Biochemist: The target is a DUF222 domain-containing protein from Rhodococcus: MFDTGVVDRGIHETACCLVDTESDVGLVELMTDLHRSESVVAERKLAVIAELFVRRTAEIESDGAWTSTAHEVVEAEIGAALTMGRAAAGRLIGLGMSLRTRLPATREAMARGDLDMYRVRLIEDATANVTDDCIGEVERQLLEQVLAPPRAGGTD

The starting design is a 72-residue minibinder: SKLSKEEMLKRKKKGLKALREGKKLTPEEEEEMDEAIEEFMENPDEYFDFDDEELFIFGTVLEILYKMYKKQ

Computed backbone of the complex, before any changes:
């Protein structure tokens, strides 16, 4: 759980101290909590990006004077705000929109911290060519396997 | 028998197209698809340089799609 009231510097120094004195089991638990927190924050960031894209699309459709697409506009805004290149910004737009529209269960799992960015990207890539009428059932069955607890014995 | 990487990808693309369009493969094409799915699931490393998570996710999607095709 983030303590959003703590100054960024103070959080960093506290985390460093905990790492130095933590038991091996405690390090695994901390790593797991941080990994989950990364996923939760990443989902929120992608949702914000997707909402911006939706708003810019609506503005462009209602105002015929625009010479840029919603992708071009949002890529520029993201690039400036997050100091990233156009290709990277475009990837975030695409992923955010996939989670918003085609992969809602994947988005919810990411929001809970149950799927990290890496696995979410893989799911989006693997389902990119699935049609809209099939994607819901594909997602449902896929997540049953991906989110299942590990089996005893491992590699069966 | 063992399939080349190019043939595996060709069969995957053909099967996905048939599912998307709601069309039947010929009996020969279905056998080719069955063979490709079995071969990939048993020997994934021979076709792609995937890590374990990539293999799991992509393989699972392929299996789901083909099962859905068989039910249409």
């Amino acid at each position: 759980m983030f303590d959003t009231g703590v100054v960024d510097r103070g959080i960093h120094e506290t985390a460093c101290c905990l790492v130095d004195t933590e038991s091996d089991v405690g390090l695994v638990e901390l790593m797991t909590d941080l990994h989950r927190s990364e996923s939760v924050v990443a989902e929120r960031k992608l949702a914000v990006i997707a909402e911006l894209f939706v708003r810019r699309t609506a503005e462009i459709e209602s105002d015929g004077a625009w010479t840029s697409t919603a992708h071009e506009v949002v890529e520029a805004e993201i690039g400036a705000a997050l100091t990233m290149g156009r290709a990277a910004a475009g990837r975030l737009i695409g992923l955010g929109m996939s989670l918003r529209t085609r992969l809602p269960a994947t988005r919810e799992a990411m929001a809970r911290g149950d799927l990290d960015m890496y696995r979410v990207r893989l799911i989006e890539d693997a389902t990119a060519n699935v049609t809209d009428d099939c994607i819901g059932e594909v997602e449902r069955q896929l997540l049953e396997q991906v989110l299942a607890p590990p089996r005893a014995g491992g590699t069966d | 028998s063992k399939l080349s990487k190019e043939e595996m990808l060709k069969r995957k693309k053909k099967g996905l197209k048939a599912l998307r369009e709601g069309k039947k493969l010929t009996p020969e094409e279905e056998e080719e698809m069955d063979e490709a799915i079995e071969e990939f699931m048993e020997n994934p490393d021979e076709y792609f340089d995937f890590d374990d998570e990539e293999l799991f996710i992509f393989g699972t999607v392929l299996e789901i799609l083909y099962k859905m095709y068989k039910k249409q």

Where do they meet?

Structural biologist: Mainly along the binder's third helix, which lies against two helical stretches of the target, Tyr118 to Thr127 and Cys134 to Val146, and the loop between them. All structures and effects here are computed predictions, not measurements.

Biochemist: The first variant changes isoleucine 57 to arginine and methionine 68 to phenylalanine. What do the old residues touch?

Structural biologist: Ile57 rests on the target's Leu122 and Ile123, and Met68 on its Cys134, Glu137 and Val138. The predicted effect is strongly negative. No reliable pose emerges, so neither mutation can be singled out.

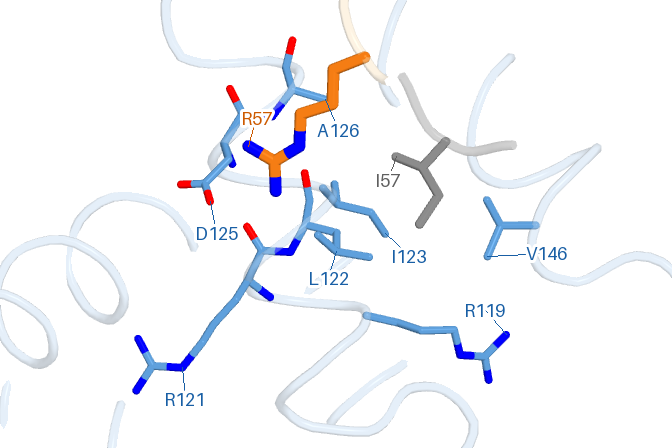
Isoleucine 57 to arginine, overlaid on the earlier pose near target Leu122 and Ile123, with the old side chain gray, the new orange and target residues blue. The close-ups each come from a single predicted structure, whose polar contacts are dashed; only those that persist from model to model count as bonds in the text.

Biochemist: What about aspartate 51 to alanine with leucine 65 to phenylalanine?

Structural biologist: Asp51 hydrogen-bonds to target Tyr118, and Leu65 meets target Val130. This variant is expected to be a weaker binder. Its placement is uncertain, though alanine's inability to make that hydrogen bond may contribute.

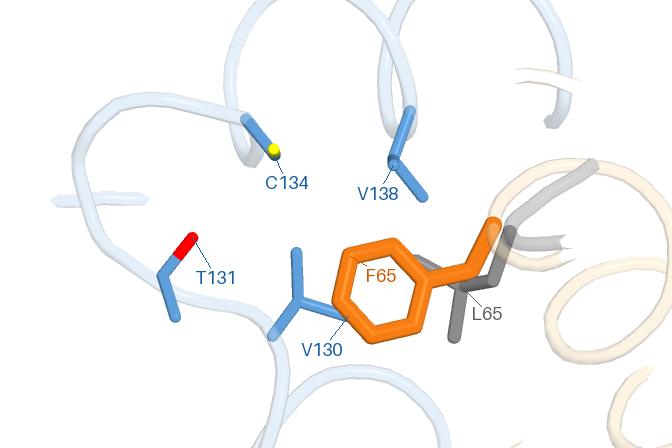
Leucine 65 to phenylalanine, near target Val130 and Cys134.

Biochemist: And phenylalanine 58 to histidine with isoleucine 64 to glutamine?

Structural biologist: Phe58 covers the target's Asp125 and Ala126, while Ile64 sits against its Val138, Gln141 and Leu142. The pair is predicted to diminish binding. There is no dependable pose, but a polar amide may suit that valine and leucine poorly.

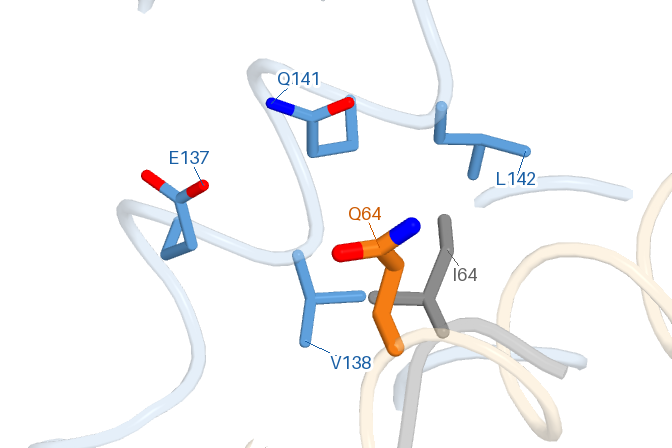
Isoleucine 64 to glutamine, near target Val138, Gln141 and Leu142.

Biochemist: Take arginine 20 to asparagine and isoleucine 57 to lysine.

Structural biologist: Arg20, in the first helix, touches target Asn129 and Thr131 and hydrogen-bonds to the Asn129 backbone; Ile57 lies on Leu122 and Ile123. The change is predicted to be neutral. Asn20 still touches Asn129, and the binder shifts, bringing Lys57 against target Ala126 and binder Asp52 into a hydrogen bond with Tyr118. Repositioning apparently accommodates this positive charge. The parent sequence stays.

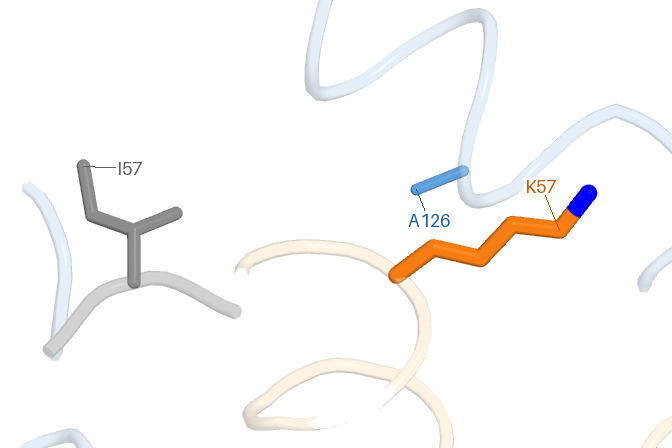
Isoleucine 57 to lysine near target Ala126, with the old binder overlaid on the new pose.

Biochemist: How about glutamate 53 to leucine and isoleucine 64 to lysine?

Structural biologist: Glu53 lies against the target's Tyr118, Arg119 and Leu122, and Ile64 against its Val138, Gln141 and Leu142. This one is predicted to bind far worse. No pose is trustworthy, but burying lysine's charge on a hydrophobic patch could be costly.

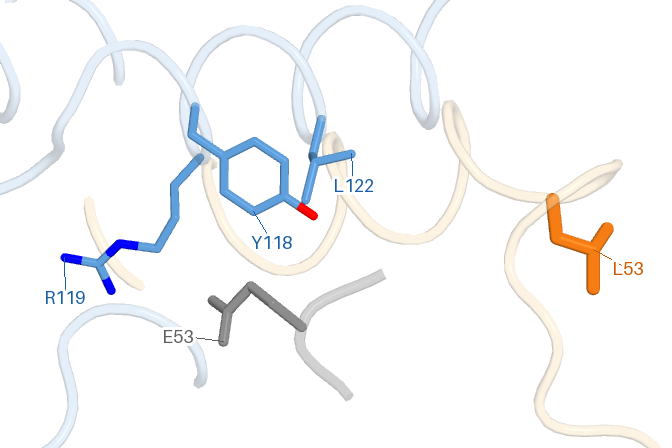
Glutamate 53 to leucine, overlaid on the earlier pose near target Tyr118, Arg119 and Leu122.

Biochemist: Next, arginine 20 to serine and glutamate 53 to glutamine.

Structural biologist: Arg20 holds the target's Asn129 loop, and Glu53 touches its Tyr118, Arg119 and Leu122. The predicted effect is positive, making this the parent sequence. Ser20 keeps only Asn129 and Gln53 only Arg119. Removing charges may make the interface cheaper to shield from water, but the contacts themselves don't explain the gain.

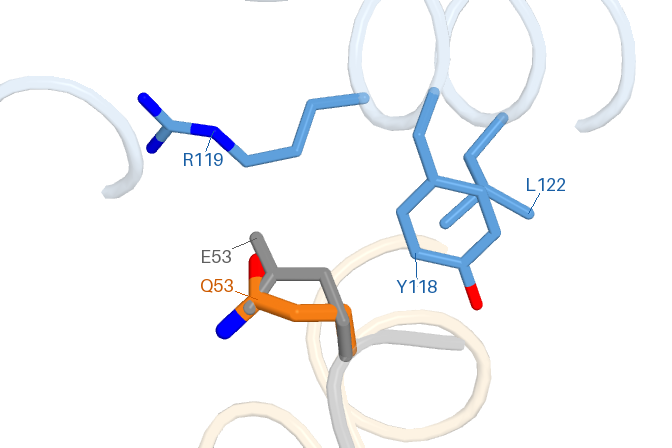
Glutamate 53 to glutamine, near target Tyr118, Arg119 and Leu122.

Biochemist: Then lysine 12 to glutamine and phenylalanine 50 to tyrosine?

Structural biologist: Lys12, in the first helix, and Phe50, in a loop, have no lasting contact with the target. The pair is predicted to be beneficial and is carried forward. Neither replacement makes a steady contact either, so the effect may be indirect.

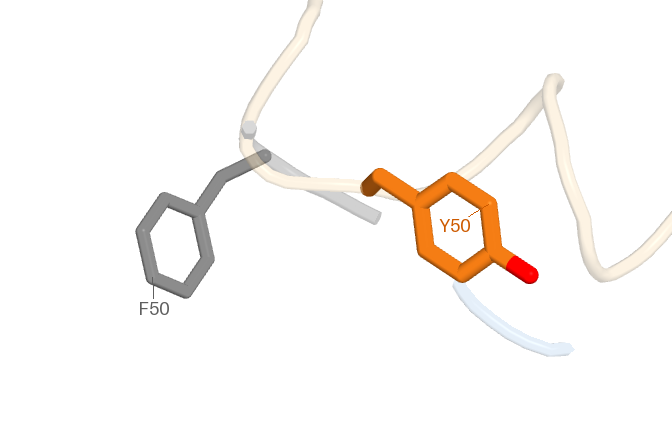
Phenylalanine 50 to tyrosine, with the old binder overlaid on the new pose and no target residue close enough to draw.

Biochemist: What of phenylalanine 58 to methionine with leucine 65 to tyrosine?

Structural biologist: Phe58 rests on target Asp125 and Ala126, and Leu65 on Val130. Predicted binding is essentially unchanged, so the parent sequence stands. Met58 keeps only Ala126, while Tyr65 touches Val130 and Cys134 and hydrogen-bonds to target Thr131. Binder Glu54 also nears the like-charged Asp125, so gains and losses may cancel. A ring can evidently fit at 65.

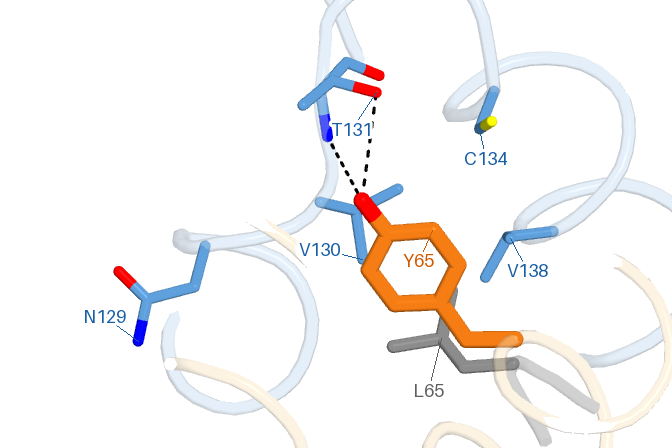
Leucine 65 to tyrosine, near target Val130, Thr131 and Cys134.

Biochemist: Consider proline 44 to isoleucine and lysine 71 to serine.

Structural biologist: Neither Pro44, in the second helix, nor Lys71, in the third, touches the target consistently. Together the mutations are predicted to boost binding, and both are kept. Ile44 now reaches target Arg151, while Ser71 stays clear. Isoleucine may suit arginine's aliphatic stem, and losing a proline could steady the helix.

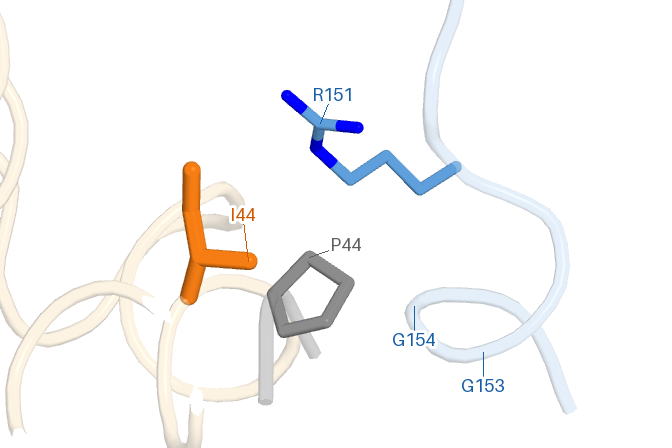
Proline 44 to isoleucine, near target Arg151, Gly153 and Gly154.

Biochemist: And isoleucine 57 to phenylalanine with phenylalanine 58 to methionine?

Structural biologist: Ile57 contacts target Leu122 and Ile123, and Phe58 contacts Asp125 and Ala126. The result is expected to be a weaker binder. Phe57 additionally reaches Arg119 and Val146, and Met58 keeps Ala126, but the binder's Phe48, Gln53 and Phe56 lose contacts. Since Met58 appears in a neutral variant, I suspect the ring at 57 displaces its neighbors.

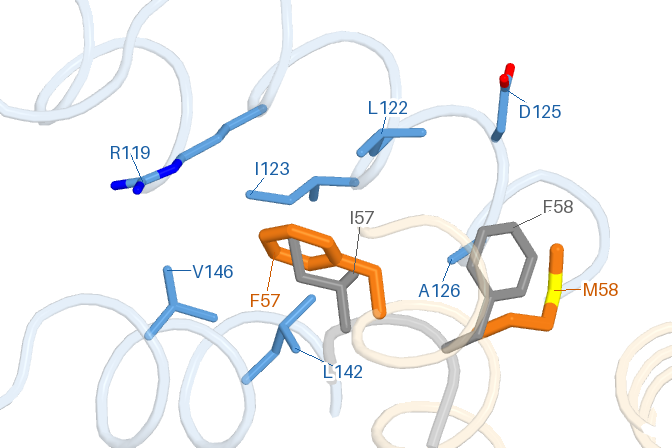
Isoleucine 57 to phenylalanine and phenylalanine 58 to methionine, near target Leu122, Ile123 and Ala126.

Biochemist: What happens with phenylalanine 48 to tyrosine and isoleucine 64 to histidine?

Structural biologist: In the parent sequence, Phe48 leans on the target's Pro150 and Arg151, and Ile64 on its Val138, Gln141 and Leu142. The predicted effect is negative, even with a new salt bridge from binder Asp45 to Arg151. Tyr48 only grazes Arg151, and His64 loses Leu142. A flat, polar ring probably fills that patch less well than isoleucine.

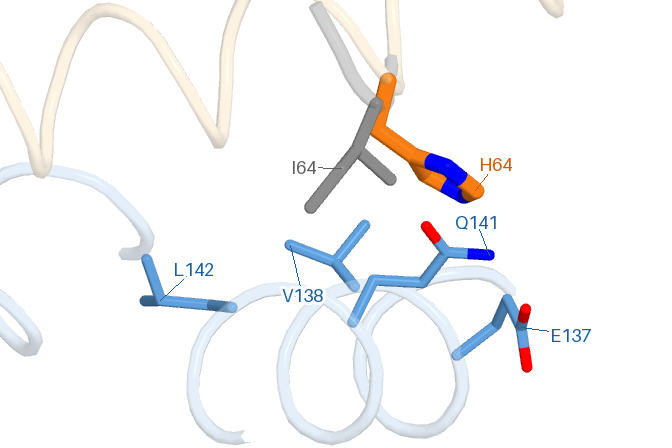
Isoleucine 64 to histidine, near target Val138, Gln141 and Leu142.

Biochemist: Now leucine 16 to isoleucine and phenylalanine 48 to serine.

Structural biologist: Leu16 just brushes target Ala126, and Phe48 sits on Pro150 and Arg151. The variant is predicted to bind better and becomes the parent sequence. Ile16 still only brushes Ala126 and Ser48 lets go of the target, while binder Asp45 forms a salt bridge with Arg151 and Ile57 gains Arg119. The ring at 48 seems dispensable, which points toward His64 in the previous loss.

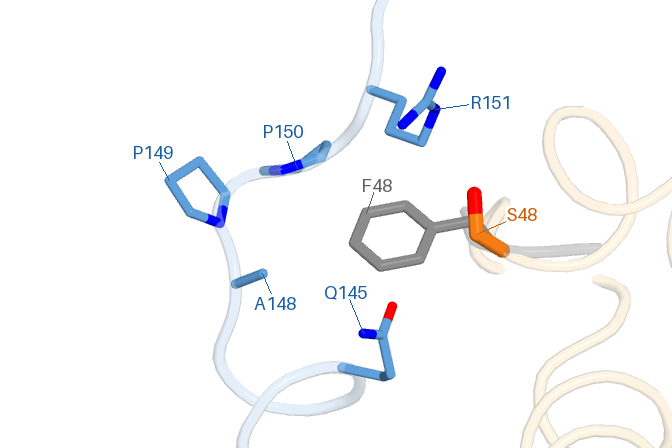
Phenylalanine 48 to serine, near target Pro150 and Arg151.

Biochemist: How do isoleucine 64 to arginine and leucine 65 to lysine fare?

Structural biologist: Ile64 covers target Val138, Gln141 and Leu142, and Leu65 touches Val130. They are predicted to be severely deleterious. The binder finds no convincing pose, plausibly because adjacent positive charges would face a largely nonpolar surface.

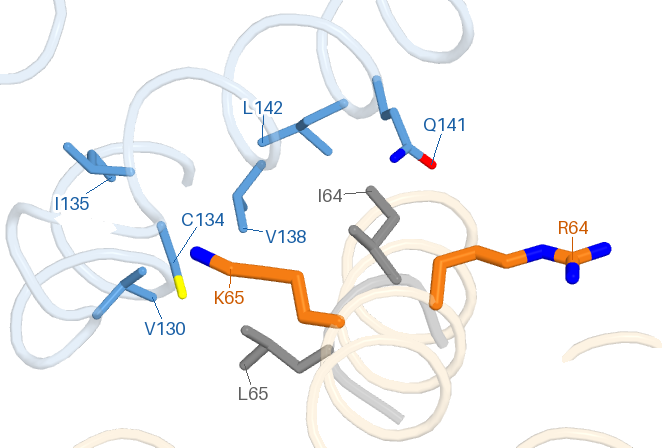
Isoleucine 64 to arginine and leucine 65 to lysine, overlaid on the earlier pose near target Val130, Val138 and Leu142.

Biochemist: And alanine 36 to leucine with methionine 68 to leucine?

Structural biologist: Ala36, in the second helix, has no steady target contact, and Met68 now touches just Cys134. This is expected to be a stronger binder, so both mutations stay. Leu36 remains off the interface, Leu68 keeps Cys134, and Ile44 settles against target Arg151. The less flexible leucine at 68 or better internal packing could help, but the contacts don't decide it.

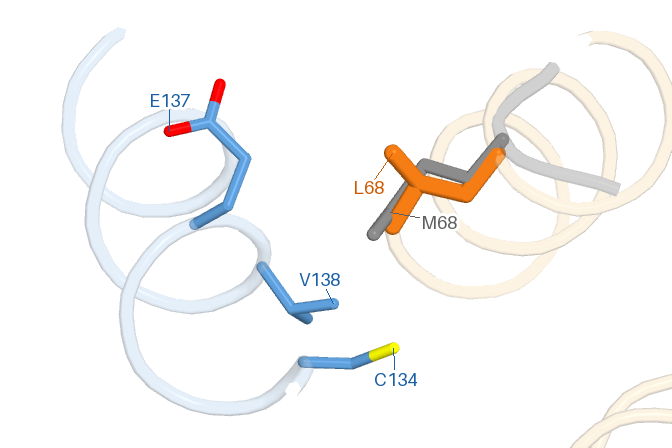
Methionine 68 to leucine, near target Cys134, Glu137 and Val138.

Biochemist: What about methionine 41 to leucine and phenylalanine 58 to glutamine?

Structural biologist: Met41 makes no persistent target contact, whereas Phe58 lies over Asp125 and Ala126. The pair is predicted to be neutral and isn't kept. Leu41 stays clear, and Gln58 touches Ala126 and hydrogen-bonds to Asp125. That bond may offset the lost ring and binder Glu54 approaching the same aspartate.

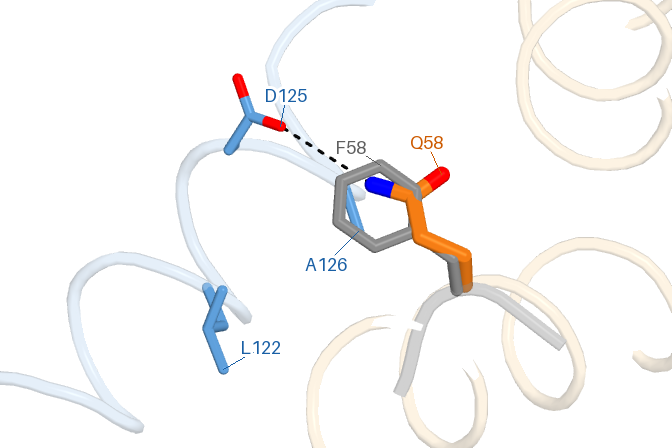
Phenylalanine 58 to glutamine, near target Asp125 and Ala126.

Biochemist: Take valine 61 to proline and leucine 68 to alanine.

Structural biologist: Val61 sits between the target's Ala126 and Leu142, and Leu68 on its Cys134. These are predicted to diminish binding sharply. Pro61 trades Leu142 for Val138, Ala68 hardly reaches Cys134, and binder Ile64 loses Leu142 too. Proline likely distorts the main binding helix, while alanine offers little to pack with.

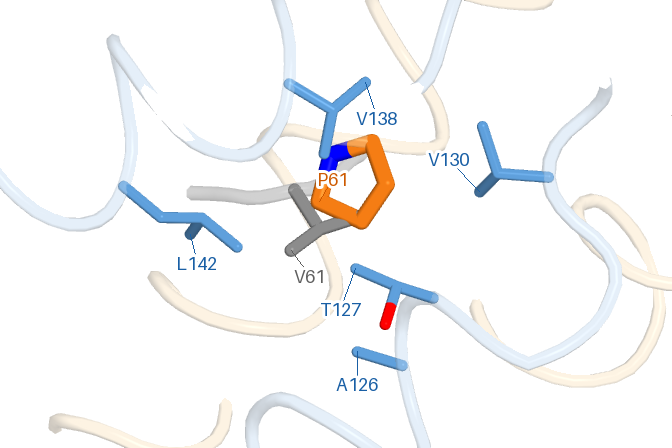
Valine 61 to proline, near target Ala126, Val138 and Leu142.

Biochemist: And glutamate 54 to lysine with leucine 65 to isoleucine?

Structural biologist: Glu54 touches target Leu122, and Leu65 touches Val130. The predicted effect is negligible, leaving the parent sequence in place. Lys54 keeps Leu122, suggesting that the side chain's stem matters more than its charge. Ile65 only skims Val130 and Val138, while binder Ser20 gains a hydrogen bond to the Asn129 backbone.

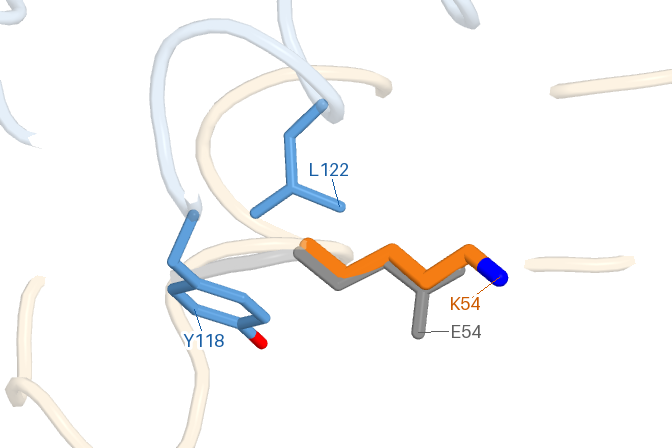
Glutamate 54 to lysine, near target Tyr118 and Leu122.

Biochemist: Which design is best overall?

Structural biologist: The one carrying Gln12, Ile16, Ser20, Leu36, Ile44, Ser48, Tyr50, Gln53, Leu68 and Ser71: SKLSKEEMLKRQKKGIKALSEGKKLTPEEEEEMDELIEEFMENIDEYSDYDDQELFIFGTVLEILYKLYKSQ

It is predicted to bind far better than the starting design, with a confidently modelled interface.

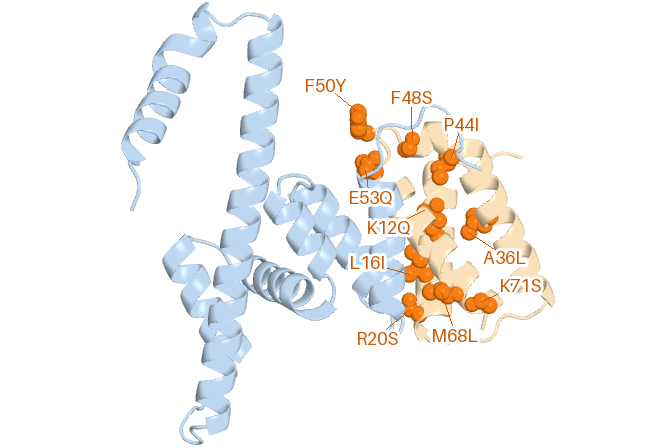
The final complex, with the target pale blue, the binder pale orange and side chains that differ from the start as orange spheres.

Biochemist: So what does this target want from a binder?

Structural biologist: The predictions favor an unbroken helix with a hydrophobic face: Ile57 on target Leu122 and Ile123, Val61 on Ala126 and Leu142, Ile64 on Val138 and Leu142, and Leu68 on Cys134. Binder Phe56 and Thr60, never varied, cover target Gln145 and its neighbors.

The edges look more forgiving. Position 54 accepts either charge, 58 accepts methionine or glutamine, and 65 accepts tyrosine or isoleucine. The favored design also puts binder Ser20 by target Asn129, Gln53 by Arg119 and Ile44 by Arg151.

Because the mutations come in pairs, individual blame is inferred. Still, the predictions argue against polar or charged residues at 64, arginine or phenylalanine at 57, proline at 61, and phenylalanine or alanine at 68.